# Mutating a nanobody against a bacterial ferredoxin

The target is a ferredoxin from an unclassified Candidatus Omnitrophota bacterium, possibly one domain of the full protein. The site spans two helical stretches and adjoining loops, where nonpolar side chains sit among lysines and arginines.

Target sequence: METSKPAFEKYIFVCENQREQGQCCAPEGSVLREALKKAVKVRGFSDKIRVSRSGCLDVCAEGPNVLLMPDNIWFKRVDKNNIAQIMERAIRGLSR

The binder is a 123-residue nanobody (VHH), and both chains are numbered sequentially.

Starting sequence: QVQLQESGGGLVQAGGSLRLTCALSERTIIINVWGWFRQPPGKEREFVASLLTDDGSTHYTDSVKGRFTISRDNAENTLYLQMNSLKTEDTAVYYCAALDLNDYDDDEGGDYWGQGTQVTVSS

The predicted pose of the binder on its target:
């Protein structure tokens, strides 16, 4: 096993888990992940911020969920109106 | 049909200036983020500058900071890139981009791109 520093300064993990009952991340999670990817790209942070999907994060009842690392911030009940807030938090503290 | 059209490119001597314009054909689309990108000869497209419409915040790639200014007309869907102190390294096709985040929940509310305008900086 080898170790290294992550390739990106920050990672946005978007839960895309599905449940048939109760609050969950899918299908809104997939749409949300694509919107965040586009925002990262057009705002010019693709070299520093990676947006990735995740499976179950064991909080589906509070979904859609987004985790920002290394900041260690958990966004719950995310909708399309929250993209700008997530981006502002992700950009905070990036180099340059 | 949403269309972005760049203009203002051309040939300029190093040290000179150009102003690029990008016009959005559709006025009913609410743009959240504007961007300029460029593709140098034989290289991949790279980010140049972005502008947030809600508060006017800007972001620039390091190589153009202090030389390029992104701005827009508050009343129109028109984006500008003022390019000063141009260098031969700035030679590229420049692309305008716009991002609409307001209607992505059931289709591709999304990013729109222009066809590009050539900027050539000679020494």
């Amino acid at each position: 096993m080898e170790t290294s520093k992550p390739a990106f300064e920050k990672y946005i993990f978007v839960c895309e888990n599905q449940r048939e009952q109760g609050q969950c991340c899918a299908p809104e999670g997939s749409v949300l992940r694509e919107a965040l990817k586009k925002a990262v790209k057009v705002r010019g942070f693709s070299d520093k911020i990676r947006v990735s999907r995740s499976g179950c994060l064991d909080v589906c009842a509070e979904g859609p969920n987004v985790l920002l690392m290394p900041d260690n911030i958990w966004f719950k009940r995310v909708d399309k109106n929250n993209i700008a807030q997530i981006m502002e938090r992700a950009i905070r503290g990036l180099s340059r | 049909q949403v269309q972005l059209q760049e203009s203002g490119g051309g040939l300029v001597q190093a040290g000179g200036s150009l102003r690029l314009t990008c016009a959005l054909s559709e006025r009913t689309i609410i743009i959240n983020v504007w961007g300029w990108f460029r593709q140098p000869p034989g290289k991949e497209r790279e980010f140049v500058a972005s502008l947030l419409t809600d508060d006017g915040s800007t972001h620039y790639t390091d190589s153009v900071k202090g030389r390029f200014t992104i701005s827009r007309d508050n009343a129109e869907n028109t984006l500008y890139l003022q390019m000063n102190s141009l260098k031969t390294e700035d030679t590229a096709v420049y692309y305008c981009a716009a991002l609409d985040l307001n209607d992505y929940d059931d289709d591709e509310g999304g990013d729109y791109w222009g066809q590009g305008t050539q900027v050539t900086v000679s020494s």

All structures and outcomes here are computed predictions, untested at the bench. Each round mutates the template, meaning the best design so far, and is compared with it.

## Round 1: L99→F

With L99→F in CDR3, predicted binding is about the same. Leucine lies against the target's K38, A39 and V42, whereas phenylalanine keeps only V42. The binder's H59 gains a hydrogen bond to the backbone of target G44, but packing by binder F37, L101 and D111 is lost. The ring brings no net benefit, and the template keeps leucine.

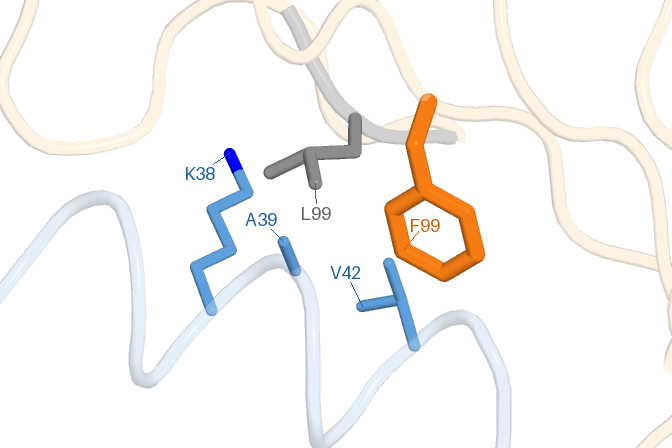
L99→F beside target K38, A39 and V42, with the old side chain gray, the new one orange and target residues blue, as in all close-ups. Each close-up shows one of several predicted models, with close polar atoms joined by dashes; the text goes by what most predictions agree on, which may be fewer bonds.

## Round 2: V33→W

V33→W in CDR1 is predicted to bind far worse. Valine rests on the target's V42 and R43, while the tryptophan variant cannot be placed with confidence. The indole is probably too bulky for this space.

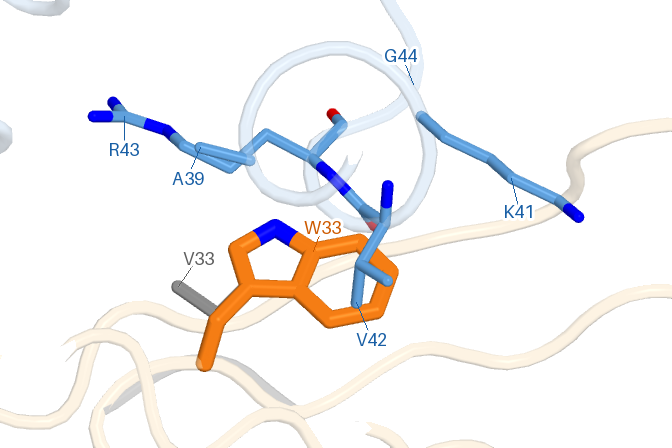
V33→W overlaid on the template's pose, near target A39 and K41 to G44.

## Round 3: Y104→H

Predicted binding drops sharply with Y104→H in CDR3. Tyrosine covers the target's V31, A35 and K80 and hydrogen-bonds to the K80 backbone. The variant has no reliable pose, perhaps because the smaller, more polar histidine cannot span that patch.

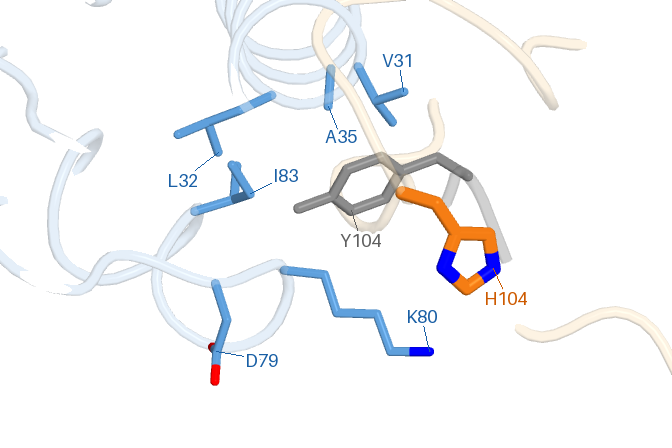
Y104→H overlaid on the template's pose, near target V31, A35 and K80.

## Round 4: N102→R

The CDR3 mutation N102→R is also predicted to bind much worse. Asparagine only grazes the target's K80, and arginine leaves the complex uncertain. Repulsion between the new positive charge and that lysine is a plausible cause.

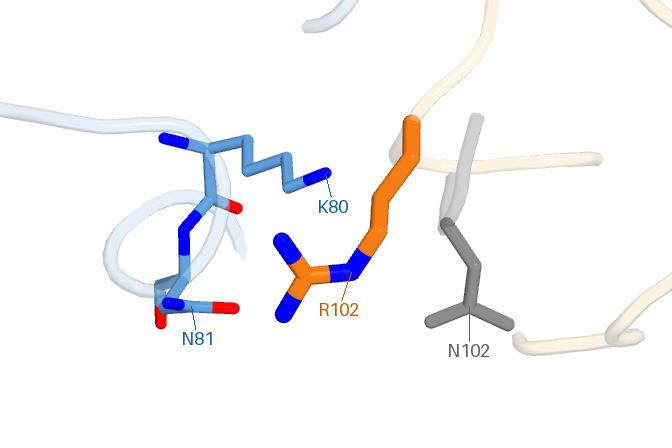
N102→R overlaid on the template's pose, beside target K80 and N81.

## Round 5: G110→Y

G110→Y in CDR3 gives far worse predicted binding. Glycine hardly meets the target's K38, and no dependable arrangement emerges with tyrosine. The loop may need glycine's backbone freedom, or lack room for a side chain here.

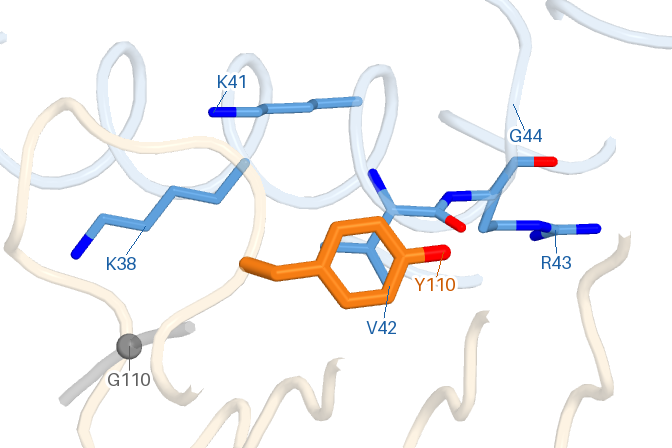
G110→Y overlaid on the template's pose, near target K38 and K41 to G44.

## Round 6: H59→Q

For H59→Q in CDR2, the prediction is much worse binding. Histidine lies on the target's loop residues G44 and F45, while the variant finds no convincing fit. A flexible, polar amide probably offers that loop a poorer packing surface than the ring does.

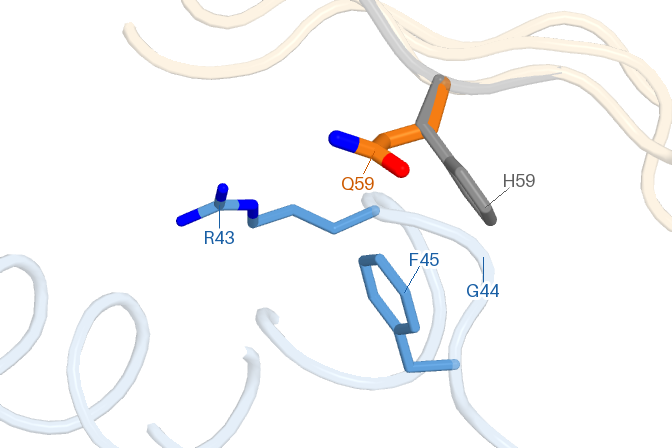
H59→Q overlaid on the template's pose, beside target R43, G44 and F45.

## Round 7: L52→I

L52→I in CDR2 is predicted to bind far worse. Leucine leans on the target's R43, and the variant's placement is too uncertain to interpret. Isoleucine is equally large but branches nearer the backbone, so shape may matter, though the contacts do not explain so large a loss.

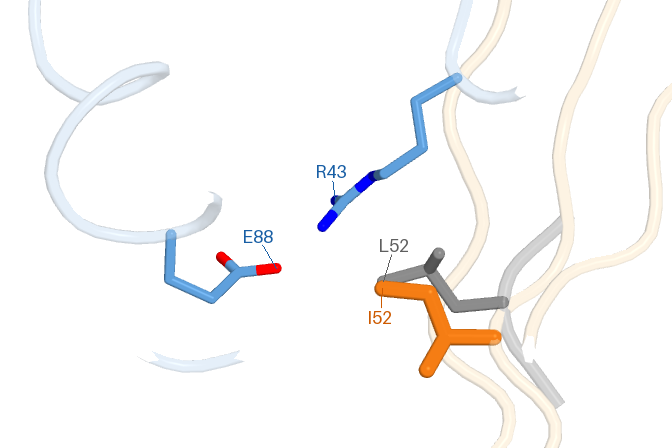
L52→I with target R43 and E88.

## Round 8: G110→L

With G110→L in CDR3, predicted binding again falls steeply. The glancing contact with target K38 gives way to an unresolved complex. Aromatic and aliphatic replacements fare alike, which suggests that glycine's small size or flexibility is what counts.

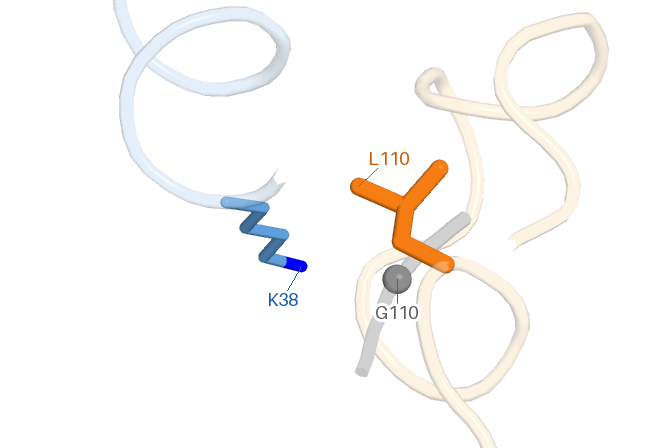
G110→L beside target K38.

## Round 9: H59→S

H59→S in CDR2 is predicted to bind much worse, and yields no trustworthy pose. Serine is probably too short to replace histidine against the target's G44 and F45. Like glutamine, it offers little nonpolar surface for packing.

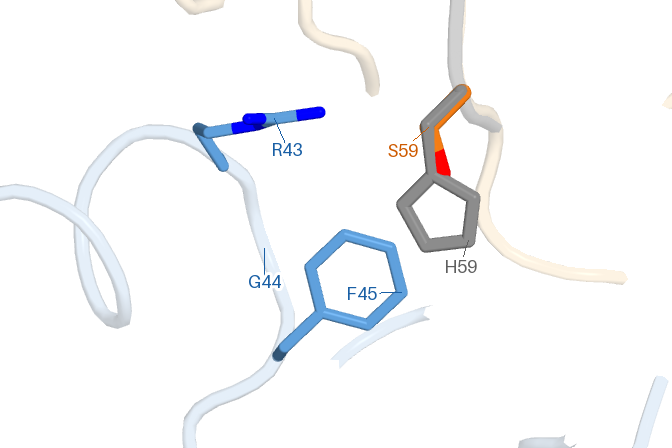
H59→S overlaid on the template's pose, beside target R43, G44 and F45.

## Round 10: V33→I

V33→I in CDR1 is predicted to bind better. Isoleucine keeps valine's contacts with the target's V42 and R43 and extends to A39 and M87, bridging both helical stretches. In CDR2, S50 and S57 gain hydrogen bonds to target R43, and L52 shifts from R43 to target E88.

One extra carbon seems to fill a nonpolar space that tryptophan would overcrowd. This design becomes the template.

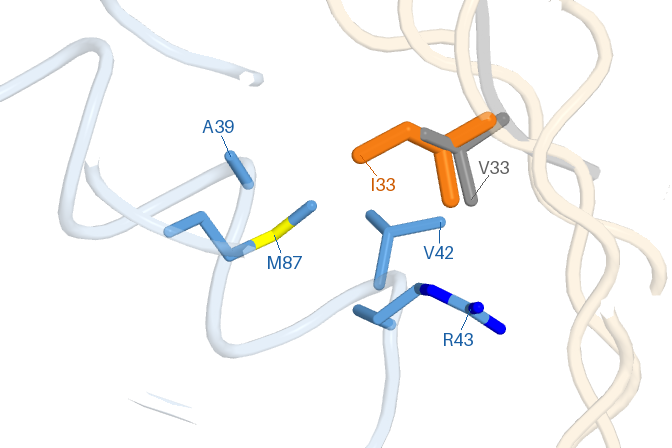
V33→I among target A39, V42, R43 and M87.

## Round 11: L101→V

Predicted binding is far worse with L101→V in CDR3. Leucine sits against the target's I83, and shortening it leaves the binder without a credible placement. Valine likely cannot reach that nonpolar partner.

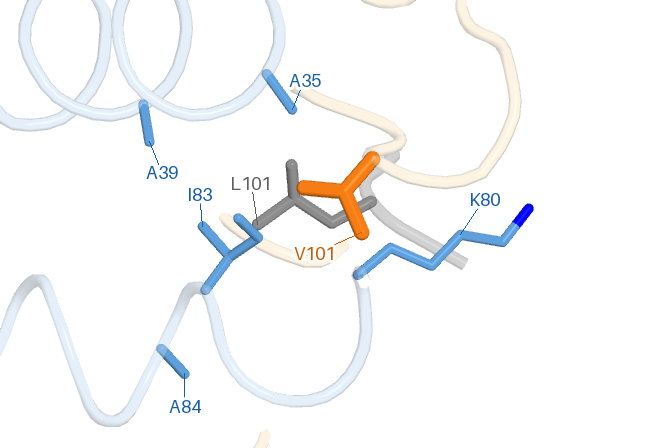
L101→V near target A35, A39, K80, I83 and A84.

## Round 12: S57→G

S57→G in CDR2 leaves predicted binding essentially unchanged. Serine hydrogen-bonds to the target's R43, and glycine does so through its backbone, while binder L52 regains its contact with R43. The hydroxyl appears dispensable, but removing it brings no gain, so serine stays.

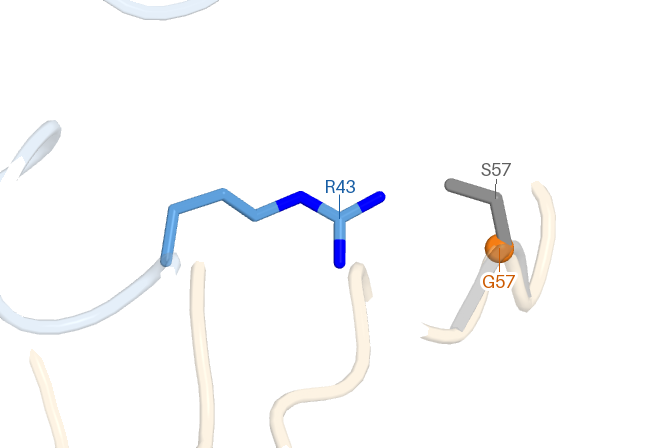
S57→G beside target R43.

## Round 13: G109→F

G109→F in CDR3 is predicted to bind worse. Glycine's backbone hydrogen bond to the target's K38 disappears, and the new ring settles on V31, A35 and K80. The binder's Y104 loses A35, so phenylalanine may be competing for surface already in use. A close approach between the positive binder R45 and target K41 also goes, evidently without making up the difference.

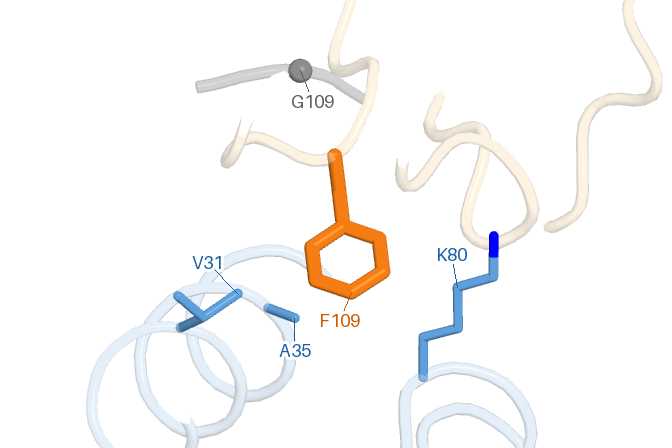
G109→F near target V31, A35 and K80, with the old binder overlaid on the new pose.

## Round 14: T58→G

T58→G in CDR2 makes little difference to predicted binding. Both residues only brush the target's R43. The binder's H59 now reaches R43, and its R45 is no longer close to target K41, but neither shift yields a clear benefit. The template retains threonine.

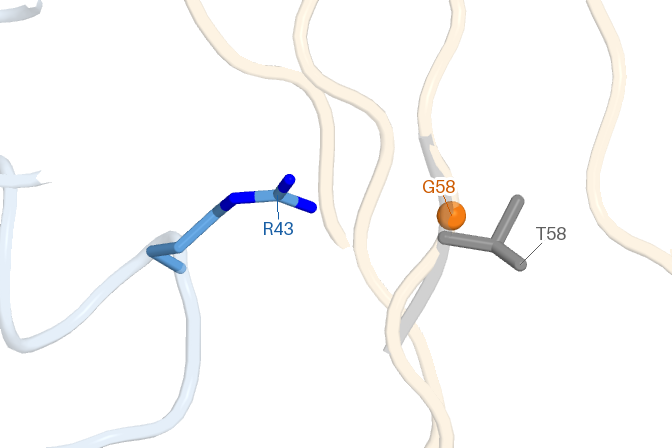
T58→G beside target R43.

## Round 15: H59→I

With H59→I in CDR2, the design is predicted to bind better. Histidine contacts the target's G44 and F45, whereas isoleucine keeps F45 and trades G44 for R43 and R96. The binder's F47 also reaches R96, and its A97 meets target V42.

A branched hydrocarbon plausibly suits the phenyl ring and the nonpolar stems of the arginines. That fits the losses with polar glutamine and serine, although those were made on the earlier template. The new template carries I33 and I59.

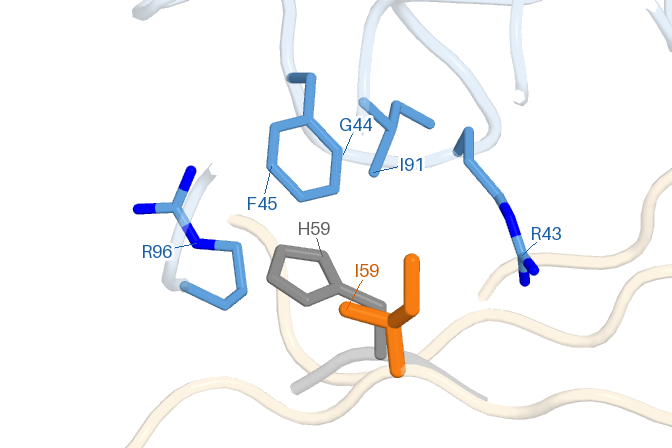
H59→I among target R43, G44, F45, I91 and R96.

## Round 16: L101→E

L101→E in CDR3 is predicted to bind far worse. Leucine's contact with the target's I83 is replaced by a complex with no well-defined pose. Despite the lysines around the site, a carboxylate is probably a poor match for this spot. Taken with valine, the result suggests a need for both reach and hydrophobicity.

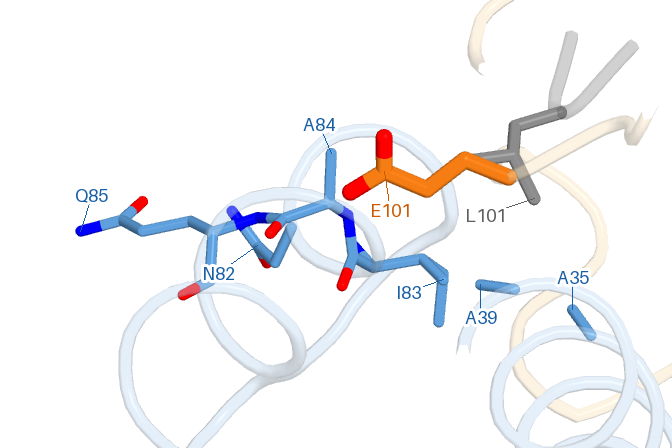
L101→E overlaid on the template's pose, near target A35, A39 and N82 to Q85.

## Round 17: G35→P

G35→P in CDR1 leads to much worse predicted binding. Glycine makes only marginal contact with the target's V42, and the proline variant cannot be positioned reliably. Proline restricts the backbone and removes its amide hydrogen, so it may distort the binder here.

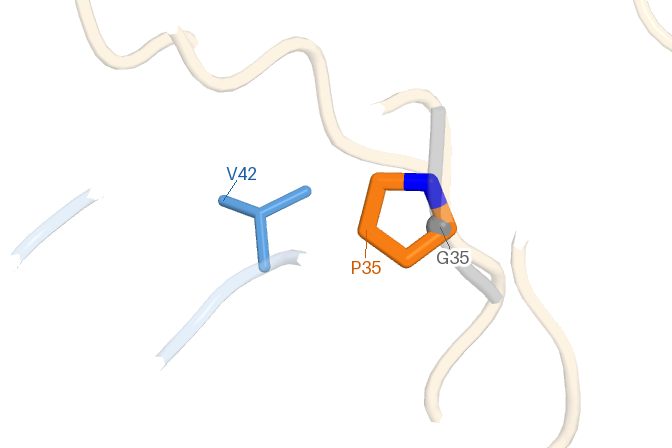
G35→P overlaid on the template's pose, beside target V42.

## The resulting design: V33→I/H59→I

The best design is the one from round 15, carrying V33→I/H59→I. It is predicted to bind far better than the starting nanobody, with moderate confidence in the modelled interface.

Final sequence: QVQLQESGGGLVQAGGSLRLTCALSERTIIINIWGWFRQPPGKEREFVASLLTDDGSTIYTDSVKGRFTISRDNAENTLYLQMNSLKTEDTAVYYCAALDLNDYDDDEGGDYWGQGTQVTVSS

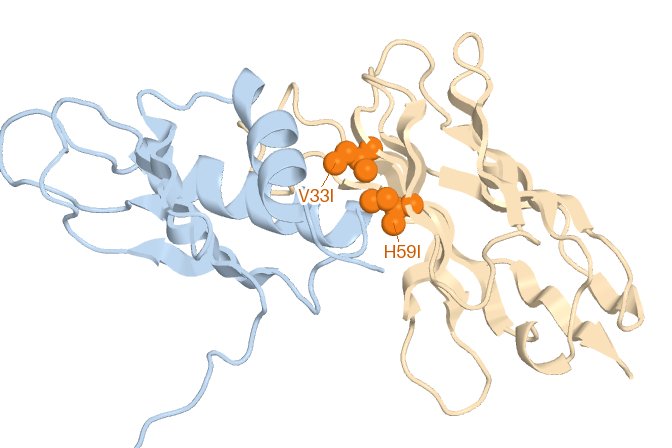
The final complex, with the target pale blue, the binder pale orange and the side chains that differ from the start as orange spheres.

## What this target wants from a binder

The predictions favor medium-sized aliphatic side chains around the target's V42 and R43. Isoleucine at binder position 33 bridges to A39 and M87, and isoleucine at 59 lies against R43, F45 and R96. The binder's F37, A97 and L99 surround V42, while framework F47 and W113 cover the target's loop and K41.

Polar contacts complement this packing. Binder S50 and S57 hydrogen-bond to target R43, and D111 forms a salt bridge with target K38. Positions 57 and 58 each tolerate glycine.

The predictions also favor keeping leucine at binder 52, by target E88, and at 101, against target I83. Tyrosine is preferred to histidine at 104, although in the final model it retains only its contact with target V31.

On the binder, they argue against tryptophan at 33, glutamine or serine at 59, a shorter or charged residue at 101, and arginine at 102 near the target's K80. Glycines 35, 109 and 110 look best left alone, since every replacement tried is predicted to weaken binding.